Editing a minibinder against 4-hydroxy-4-methyl-2-oxoglutarate aldolase

The binder covers a stretch of 4-hydroxy-4-methyl-2-oxoglutarate aldolase where a helix meets neighbouring loops and strands, a surface rich in charged side chains and prolines. All structures and outcomes here are computed, with each modelled complex judged at its interface, and nothing is measured.

Target: MVKTADLCDDYADELTLCRMELKSFGGKKQFEGPISTVKVFEDNVLVKESLKTIPEGHVLVVDGGGSKNCALVGDLLGAIAEERKIAGIIVNGCVRDTAELATQNIGVLALGSNPFKSIKKGEGERDIPVNFGDAAFVPGHYVYADEDGVVVAEQKL

Starting binder: GESFEEKLIKIAPEAVDFLEAQIKNFLPEAYNEDKEGKEELFEAYYQSFKNFVEVKLEDLLGEDDDD

Co-folded model of the target and the binder:
């Protein structure tokens, strides 16, 4: 596994740090992959659609607008991601079912947990650049995550 | 909401948009891969497209999901 600290030593000019404080909820603390994105606000319909449809090995970056009013990902979406071999999920928002998520073989980073579920109107947009933590997450770019942080590159390094 | 026919008509442009996004993602990922790596990536993207169409059809036909 490639450490973010080692990547930064070797490729400093090609990496951007996500400065958002994110907590680890999944069974994997280290993960990497090409970026897929979805932007939503308190509505996880497109998050579920994304986890069912993005390519294997991708990391889904969910821009939930920073809302802590509900969870966007729970154990069922985590199970979908695990079965489809999604490398990880990074959420600018909250998750739930954290005991279950911790047993799943996926990376899950989020702002925190919240036991309330989202609304289900299906609004939002997939496959666009999303921005949080002073970083841009662009579809097809590459993300690396571990205990030291989240860094983004325009390509696999 | 939308009628069945309105939902059905929307699947085509949604599938085109999804395919365009996949092509954009595939090209940079495949750039440095050898033949076997390119074939593995193609398979993943092909399956991703099939899954997208299946999900949209399942939603249209009323197969629901929950949290």
């Amino acid at each position: 596994m490639v450490k973010t600290a080692d990547l930064c030593d070797d490729y400093a000019d090609e990496l951007t740090l996500c400065r958002m404080e994110l907590k680890s909820f999944g069974g994997k603390k280290q993960f990497e992959g090409p970026i897929s994105t979805v932007k939503v606000f308190e509505d996880n319909v497109l998050v579920k659609e994304s986890l069912k449809t993005i390519p294997e090995g991708h990391v889904l970056v969910v821009d939930g607008g920073g809302s802590k009013n509900c969870a966007l990902v729970g154990d069922l979406l985590g199970a979908i991601a695990e079965e489809r071999k999604i490398a990880g999920i990074i959420v600018n928002g909250c998750v739930r079912d954290t005991a279950e998520l911790a047993t799943q073989n996926i990376g899950v980073l989020a702002l925190g947990s919240n036991p309330f579920k989202s609304i289900k109107k299906g609004e939002g947009e997939r496959d666009i650049p999303v921005n949080f933590g002073d970083a841009a997450f662009v579809p097809g770019h590459y993300v690396y995550a571990d205990e030291d942080g989240v860094v983004v590159a325009e390509q696999k390094l | 909401g939308e009628s069945f026919e309105e939902k059905l008509i929307k699947i085509a442009p949604e599938a085109v948009d999804f395919l365009e996004a996949q092509i954009k993602n595939f090209l940079p990922e495949a750039y440095n891969e050898d033949k076997e790596g390119k074939e593995e990536l193609f398979e993943a993207y092909y399956q991703s497209f099939k899954n997208f169409v299946e999900v949209k059809l399942e939603d249209l036909l009323g197969e629901d999901d929950d949290d």

The 67-residue binder presents two helices and an acidic tail. Its first helix runs past the target's R126, D127, P139 and P34, and its second lies along the target's E49 to H58. Each mutant is built on the best design so far, the template, and compared with it.

The first mutant has F to V at position 18 and K to R at position 56, and is predicted to destabilize binding. The binder's F18 packs against the target's R126, and its K56 forms a salt bridge with the target's E49. Arginine keeps that charge while valine gives up the ring, but the mutant has no reliable pose to show which matters.

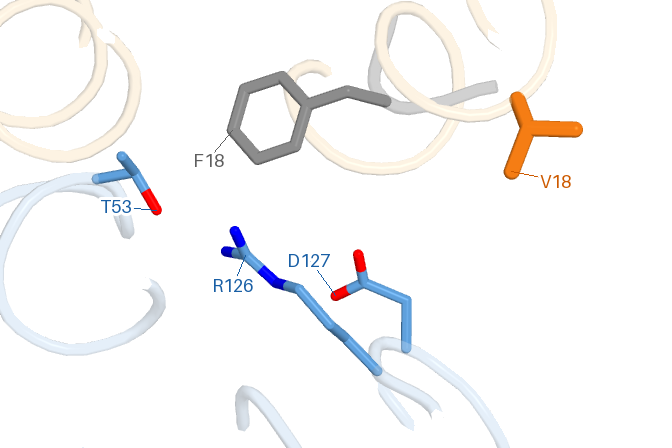
F to V at position 18, overlaid on the template's pose near the target's T53, R126 and D127, with the old side chain gray, the new one orange and the target blue. In every panel, a dashed line is a polar contact in that particular model; some don't hold up in repeat predictions, and the text doesn't count them.

Next come F to N at position 18, N to D at 25, F to T at 52 and D to N at 66, which on this prediction would weaken binding. Rings lying on the target's R126 and T53 become small polar groups, and a charge appears beside its P139. Position 66 only grazes the target. Lost packing is a plausible cause, though the model cannot place this mutant.

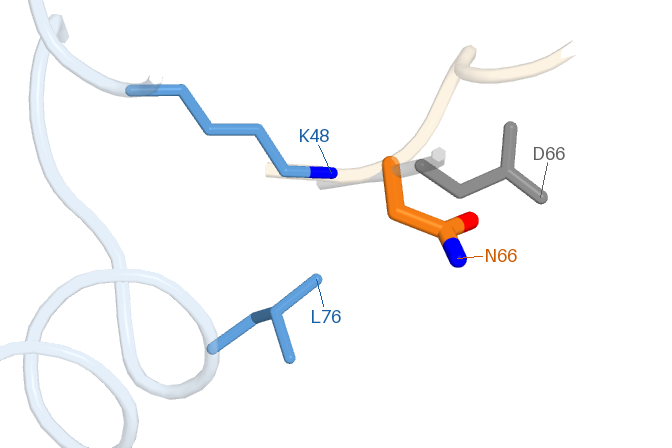
D to N at position 66, with the target's K48 and L76.

With F to W at position 18 and E to Q at 29, predicted binding resembles the template's. Tryptophan could still cover the target's R126, and glutamine matches the shape of the glutamate on its P34. The pose is uncertain, however, and the template stays.

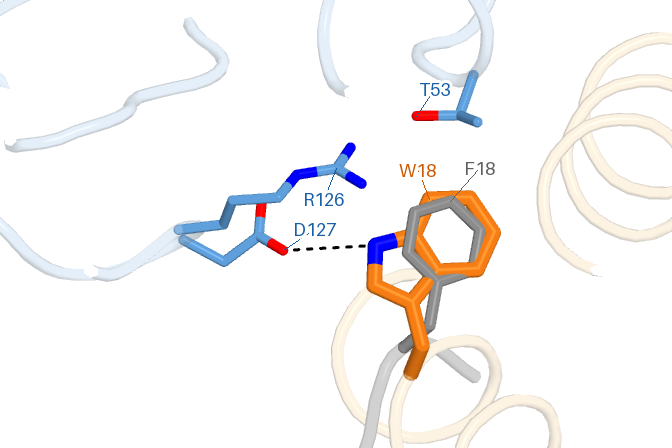
F to W at position 18, with the target's T53, R126 and D127.

Y to W at position 45 with N to D at 51 looks like a downgrade in silico. The binder's Y45 rests on the target's P55 and hydrogen-bonds to its H58, while the binder's N51 touches the target's T53. Tryptophan lacks the hydroxyl and is bulkier, but no dependable pose emerges to separate the edits.

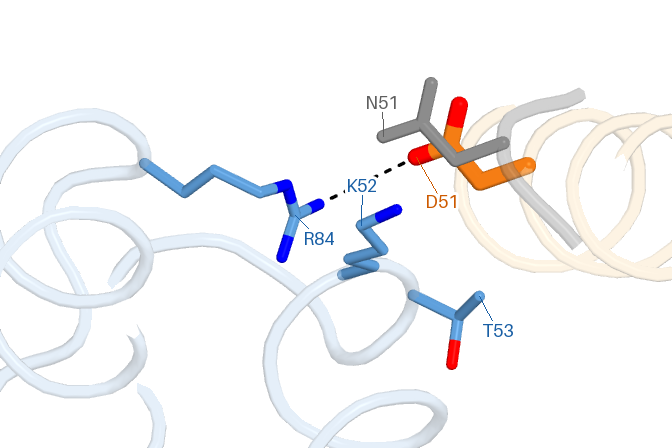
N to D at position 51, with the target's K52, T53 and R84.

After N to D at position 51 and F to Y at 52, predicted affinity improves. The new aspartate forms a salt bridge with the target's R84, and the tyrosine keeps the packing on its T53. The binder's Q22 and F26 also gain contacts. The bridge is an appealing explanation, and suggests tryptophan was the previous mutant's trouble, though neither edit is tested alone. Both enter the template.

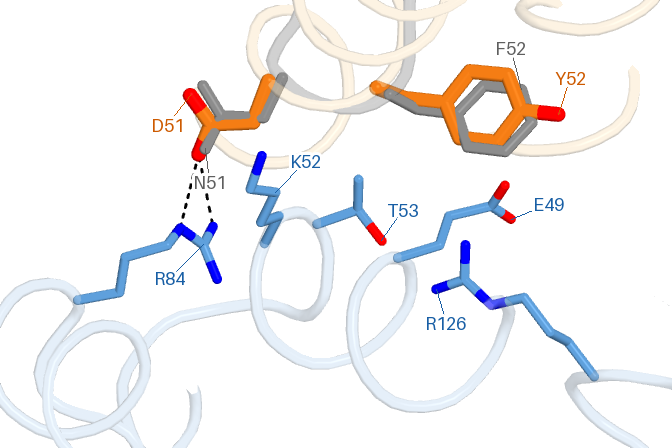
N to D at position 51 and F to Y at 52, with the target's E49, K52, T53, R84 and R126.

K to N at position 56 with D to E at 67 is predicted to be strongly destabilizing. Asparagine cannot keep the salt bridge to the target's E49. The binder's D67 pairs with the target's R96 and K120, and glutamate retains the charge at a longer reach. With no trustworthy pose, the lost lysine is only a suspect.

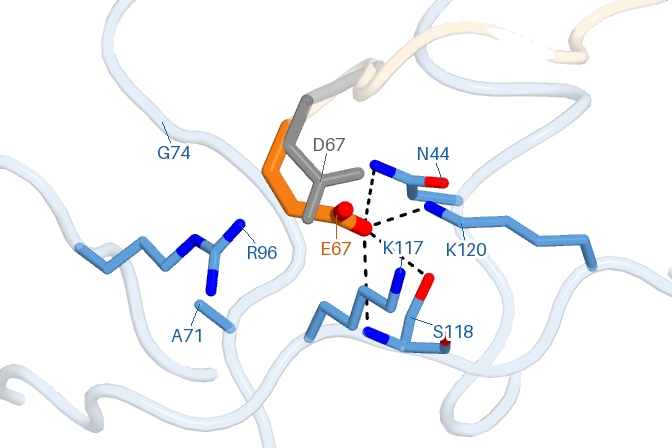
D to E at position 67, with target residues including N44, R96 and K120.

F to Q at position 26 and D to Y at 65 would, by this prediction, make binding much weaker. The binder's F26 packs on the target's P34, H58 and G140, and its D65 makes a backbone hydrogen bond with the target's K48. Losing the ring could be costly, as could putting bulk in the tail; the modelled placement is too uncertain to say.

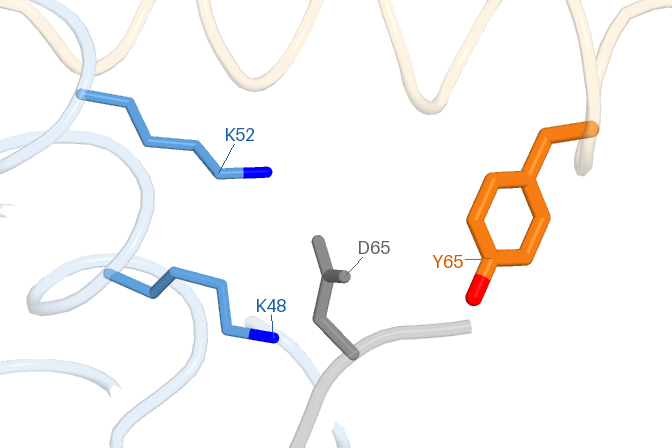
D to Y at position 65, overlaid on the template's pose near the target's K48 and K52.

With N to I at position 25 and P to Y at 28, computed binding far surpasses the template's. Isoleucine packs on the target's D127 as well as the P139 that asparagine touched. Proline made no lasting contact, whereas tyrosine lies on the target's G140 and H141 and hydrogen-bonds to H141 and the backbone of E154. The binder's Q22 gains a hydrogen bond to the target's D127. Both edits seem to fill out the interface, and removing proline may also steady the helix. Both are carried forward.

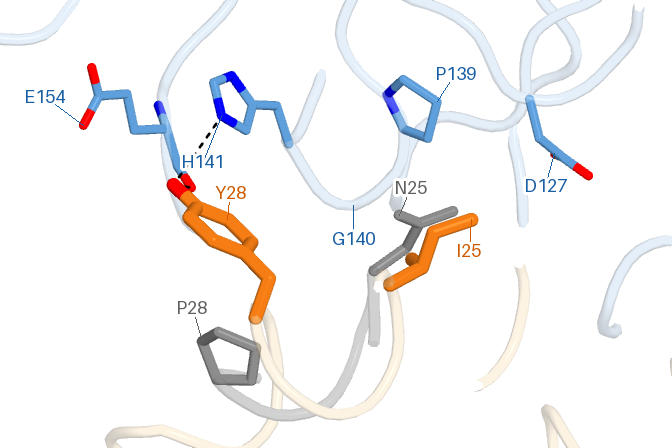
N to I at position 25 and P to Y at 28, with the target's D127, P139, G140, H141 and E154.

I to V at position 25, Y to D at 28, E to L at 29 and Y to Q at 52 together look like a major downgrade in the model. The template uses these positions to pack on the target's P139, H141, G140 and E49, respectively. Two rings go and the isoleucine shrinks, which probably strips too much surface, and no convincing pose remains.

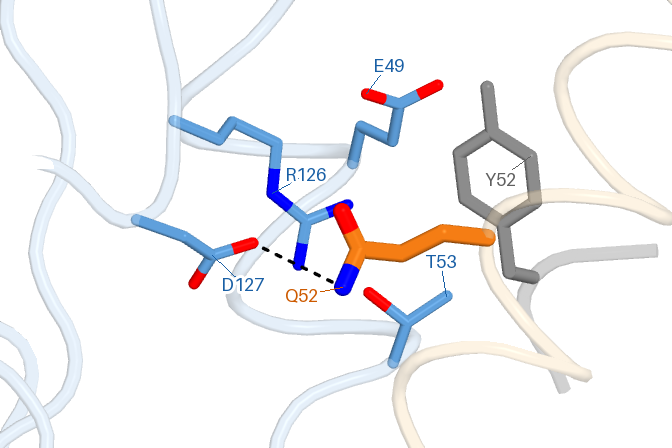
Y to Q at position 52, with the target's E49, T53, R126 and D127.

Following A to K at position 21, E to M at 29, N to F at 32 and Y to F at 52, expected affinity rises. Alanine scarcely reached the target's D127; lysine packs on it, forms a salt bridge with E125 and hydrogen-bonds to the backbone of R126, a natural fit for this acidic loop. Methionine adds the target's P34 to the G140 contact, the binder's F32 settles on the target's Q155, and the restored F52 covers the target's E49 and T53. The credit cannot be divided, and all four join the template.

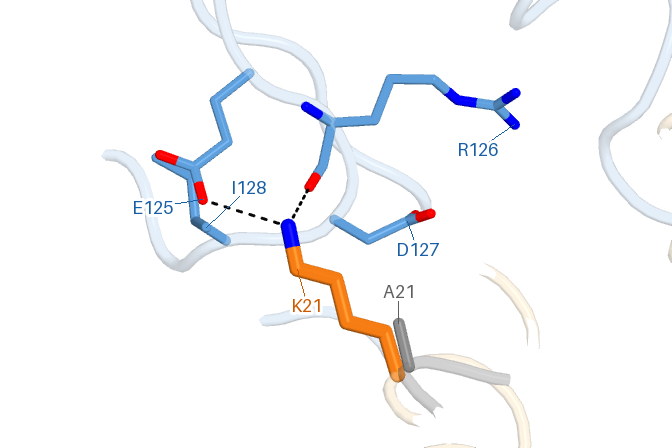
A to K at position 21, with the target's E125, R126, D127 and I128.

F to Y at position 32 with S to V at 48 is computed to destabilize binding sharply. The tyrosine leaves the target's Q155 and only brushes its E154. Valine packs on the target's T53, I54 and P55, but cannot make serine's hydrogen bond to the T53 backbone. Covering a backbone polar group without offering it a partner may cost more than the packing earns.

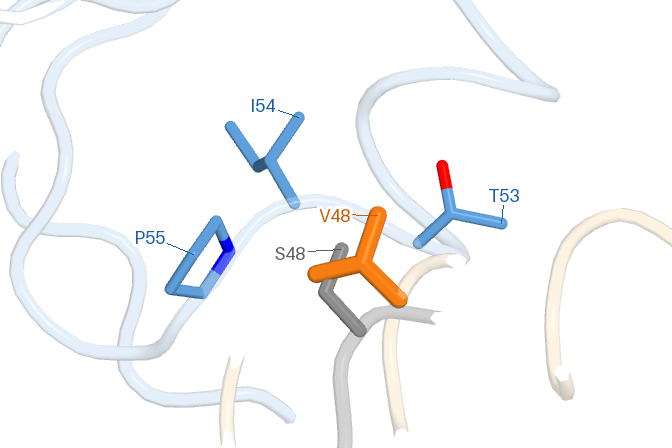
S to V at position 48, with the target's T53, I54 and P55.

F to Y at position 18, F to I at 32, A to F at 44 and D to S at 51 would make predicted binding far weaker. The edits alter the side chains on the target's R126 and Q155, add bulk near its P55 and remove the charge paired with its R84. The mutant cannot be placed reliably, so the cause stays open.

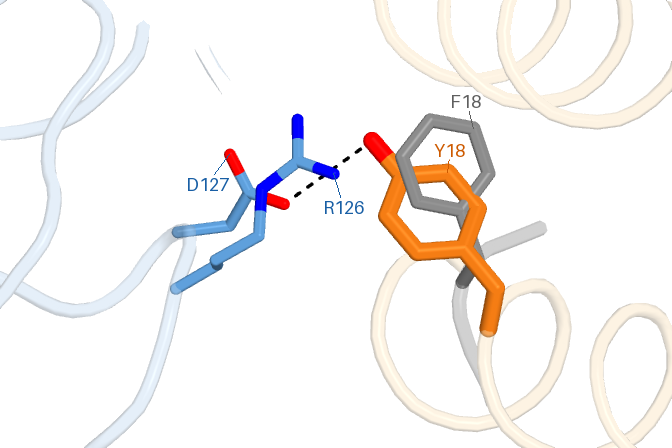
F to Y at position 18, with the target's R126 and D127.

With I to V at position 25 and Y to K at 28, modelled binding trails the template's badly. Valine touches the target's G140 instead of D127 and P139. Lysine hydrogen-bonds to the target's backbone at G140 and E154 but loses the ring's packing. The binder shifts, and its K21 and Q22 lose their links to the target's E125 and D127, suggesting that the original pair holds this helix in register.

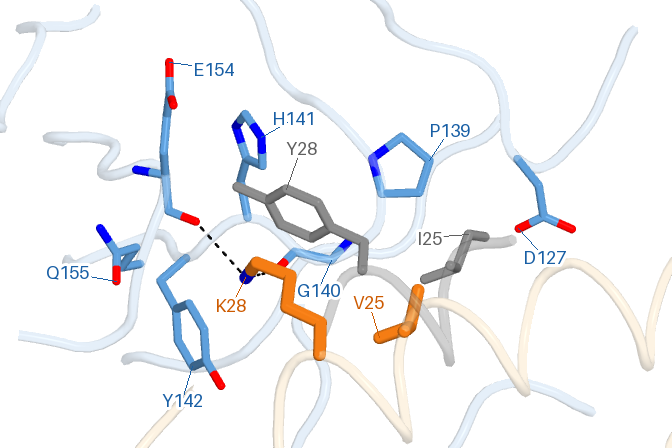
I to V at position 25 and Y to K at 28, with target residues including D127, P139, G140, H141 and E154.

K to Y at position 21 with I to M at 25 looks like a large step down in silico. Tyrosine still packs on the target's D127 but forfeits the salt bridge and backbone hydrogen bond. Flexible methionine only skims the target's P139 and G140, and the binder's F18, Q22 and Y28 lose contacts too. Hydrophobic bulk alone apparently does not serve here.

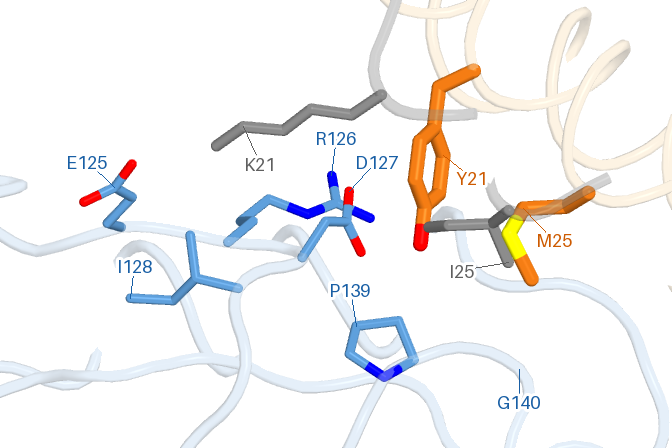
K to Y at position 21 and I to M at 25, with target residues including E125, R126, D127 and P139.

After Y to A at position 46 and V to F at 55, predicted affinity falls steeply. Valine sits on the target's K52 and T53; phenylalanine trades T53 for E49, and the binder's F32 leaves the target's Q155. The ring may be too large. Position 46 has no consistent target contact in either form, but its tyrosine could support the binder's own fold.

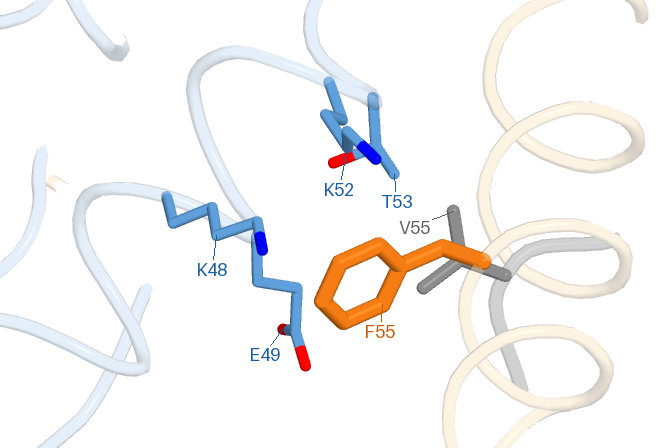
V to F at position 55, with the target's K48, E49, K52 and T53.

K to E at position 35 with D to E at 64 is predicted to be about neutral. Neither position holds a contact with the target before or after, which probably explains why even a charge reversal passes. The template is kept.

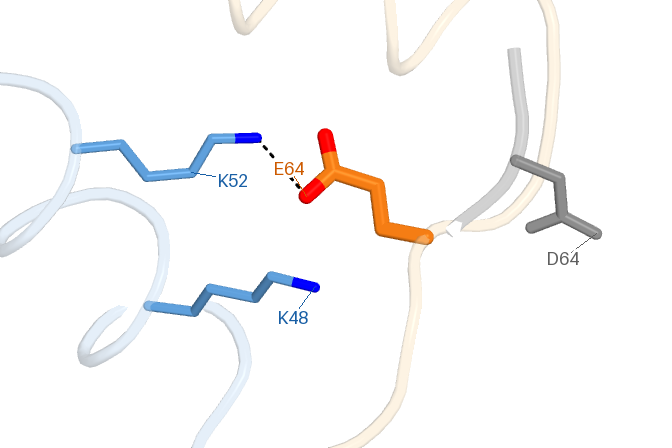
D to E at position 64, with the template overlaid on the new pose near the target's K48 and K52.

F to N at position 18 and F to I at 52 would, on this prediction, weaken binding greatly. The rings packed on the target's R126 and on its E49 and T53 both go, and the pose becomes unreliable. Broad aromatic faces may suit these side chains better than smaller groups do.

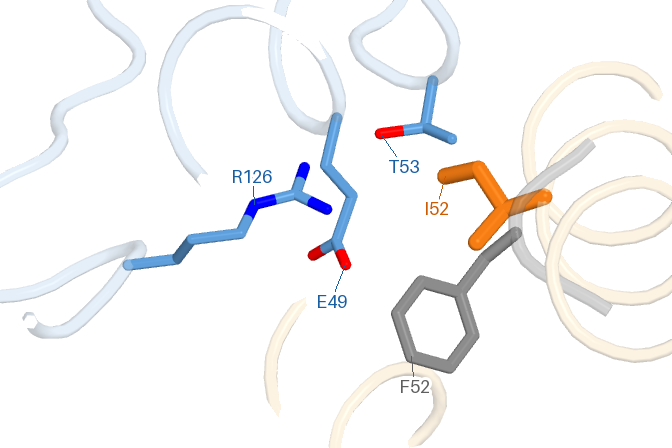
F to I at position 52, overlaid on the template's pose near the target's E49, T53 and R126.

The best design overall carries K21, I25, Y28, M29, F32 and D51, with position 52 back at phenylalanine. It is predicted to bind far better than the start, with a confidently modelled interface.

Final binder: GESFEEKLIKIAPEAVDFLEKQIKIFLYMAYFEDKEGKEELFEAYYQSFKDFVEVKLEDLLGEDDDD

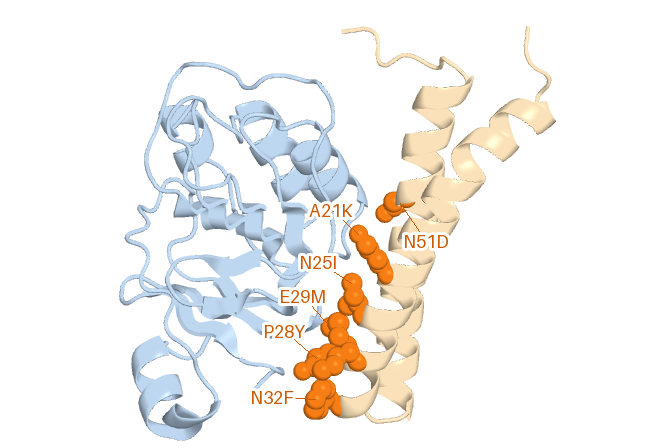
The final complex, with the target pale blue, the binder pale orange and side chains that differ from the start as orange spheres.

Since the edits all come in groups, preferences at single positions are inferences. On the binder's first helix, the predictions favor an aromatic at 18 against the target's R126, lysine at 21 for its E125, glutamine at 22 for its D127, isoleucine at 25 on its P139, and tyrosine at 28 to pack and hydrogen-bond at its H141. Methionine at 29 and phenylalanine at 32 extend the cover to the target's P34 and Q155.

On the second helix, they favor tyrosine at 45 on the target's P55, serine at 48 for its T53 backbone, an aromatic at 52 and compact valine at 55 around its T53, and aspartate at 51 and lysine at 56 to meet its R84 and E49. They argue against replacing interface rings with small or polar groups, shortening or unbranching position 25, removing paired charges, and putting hydrophobic bulk at 48 or 55.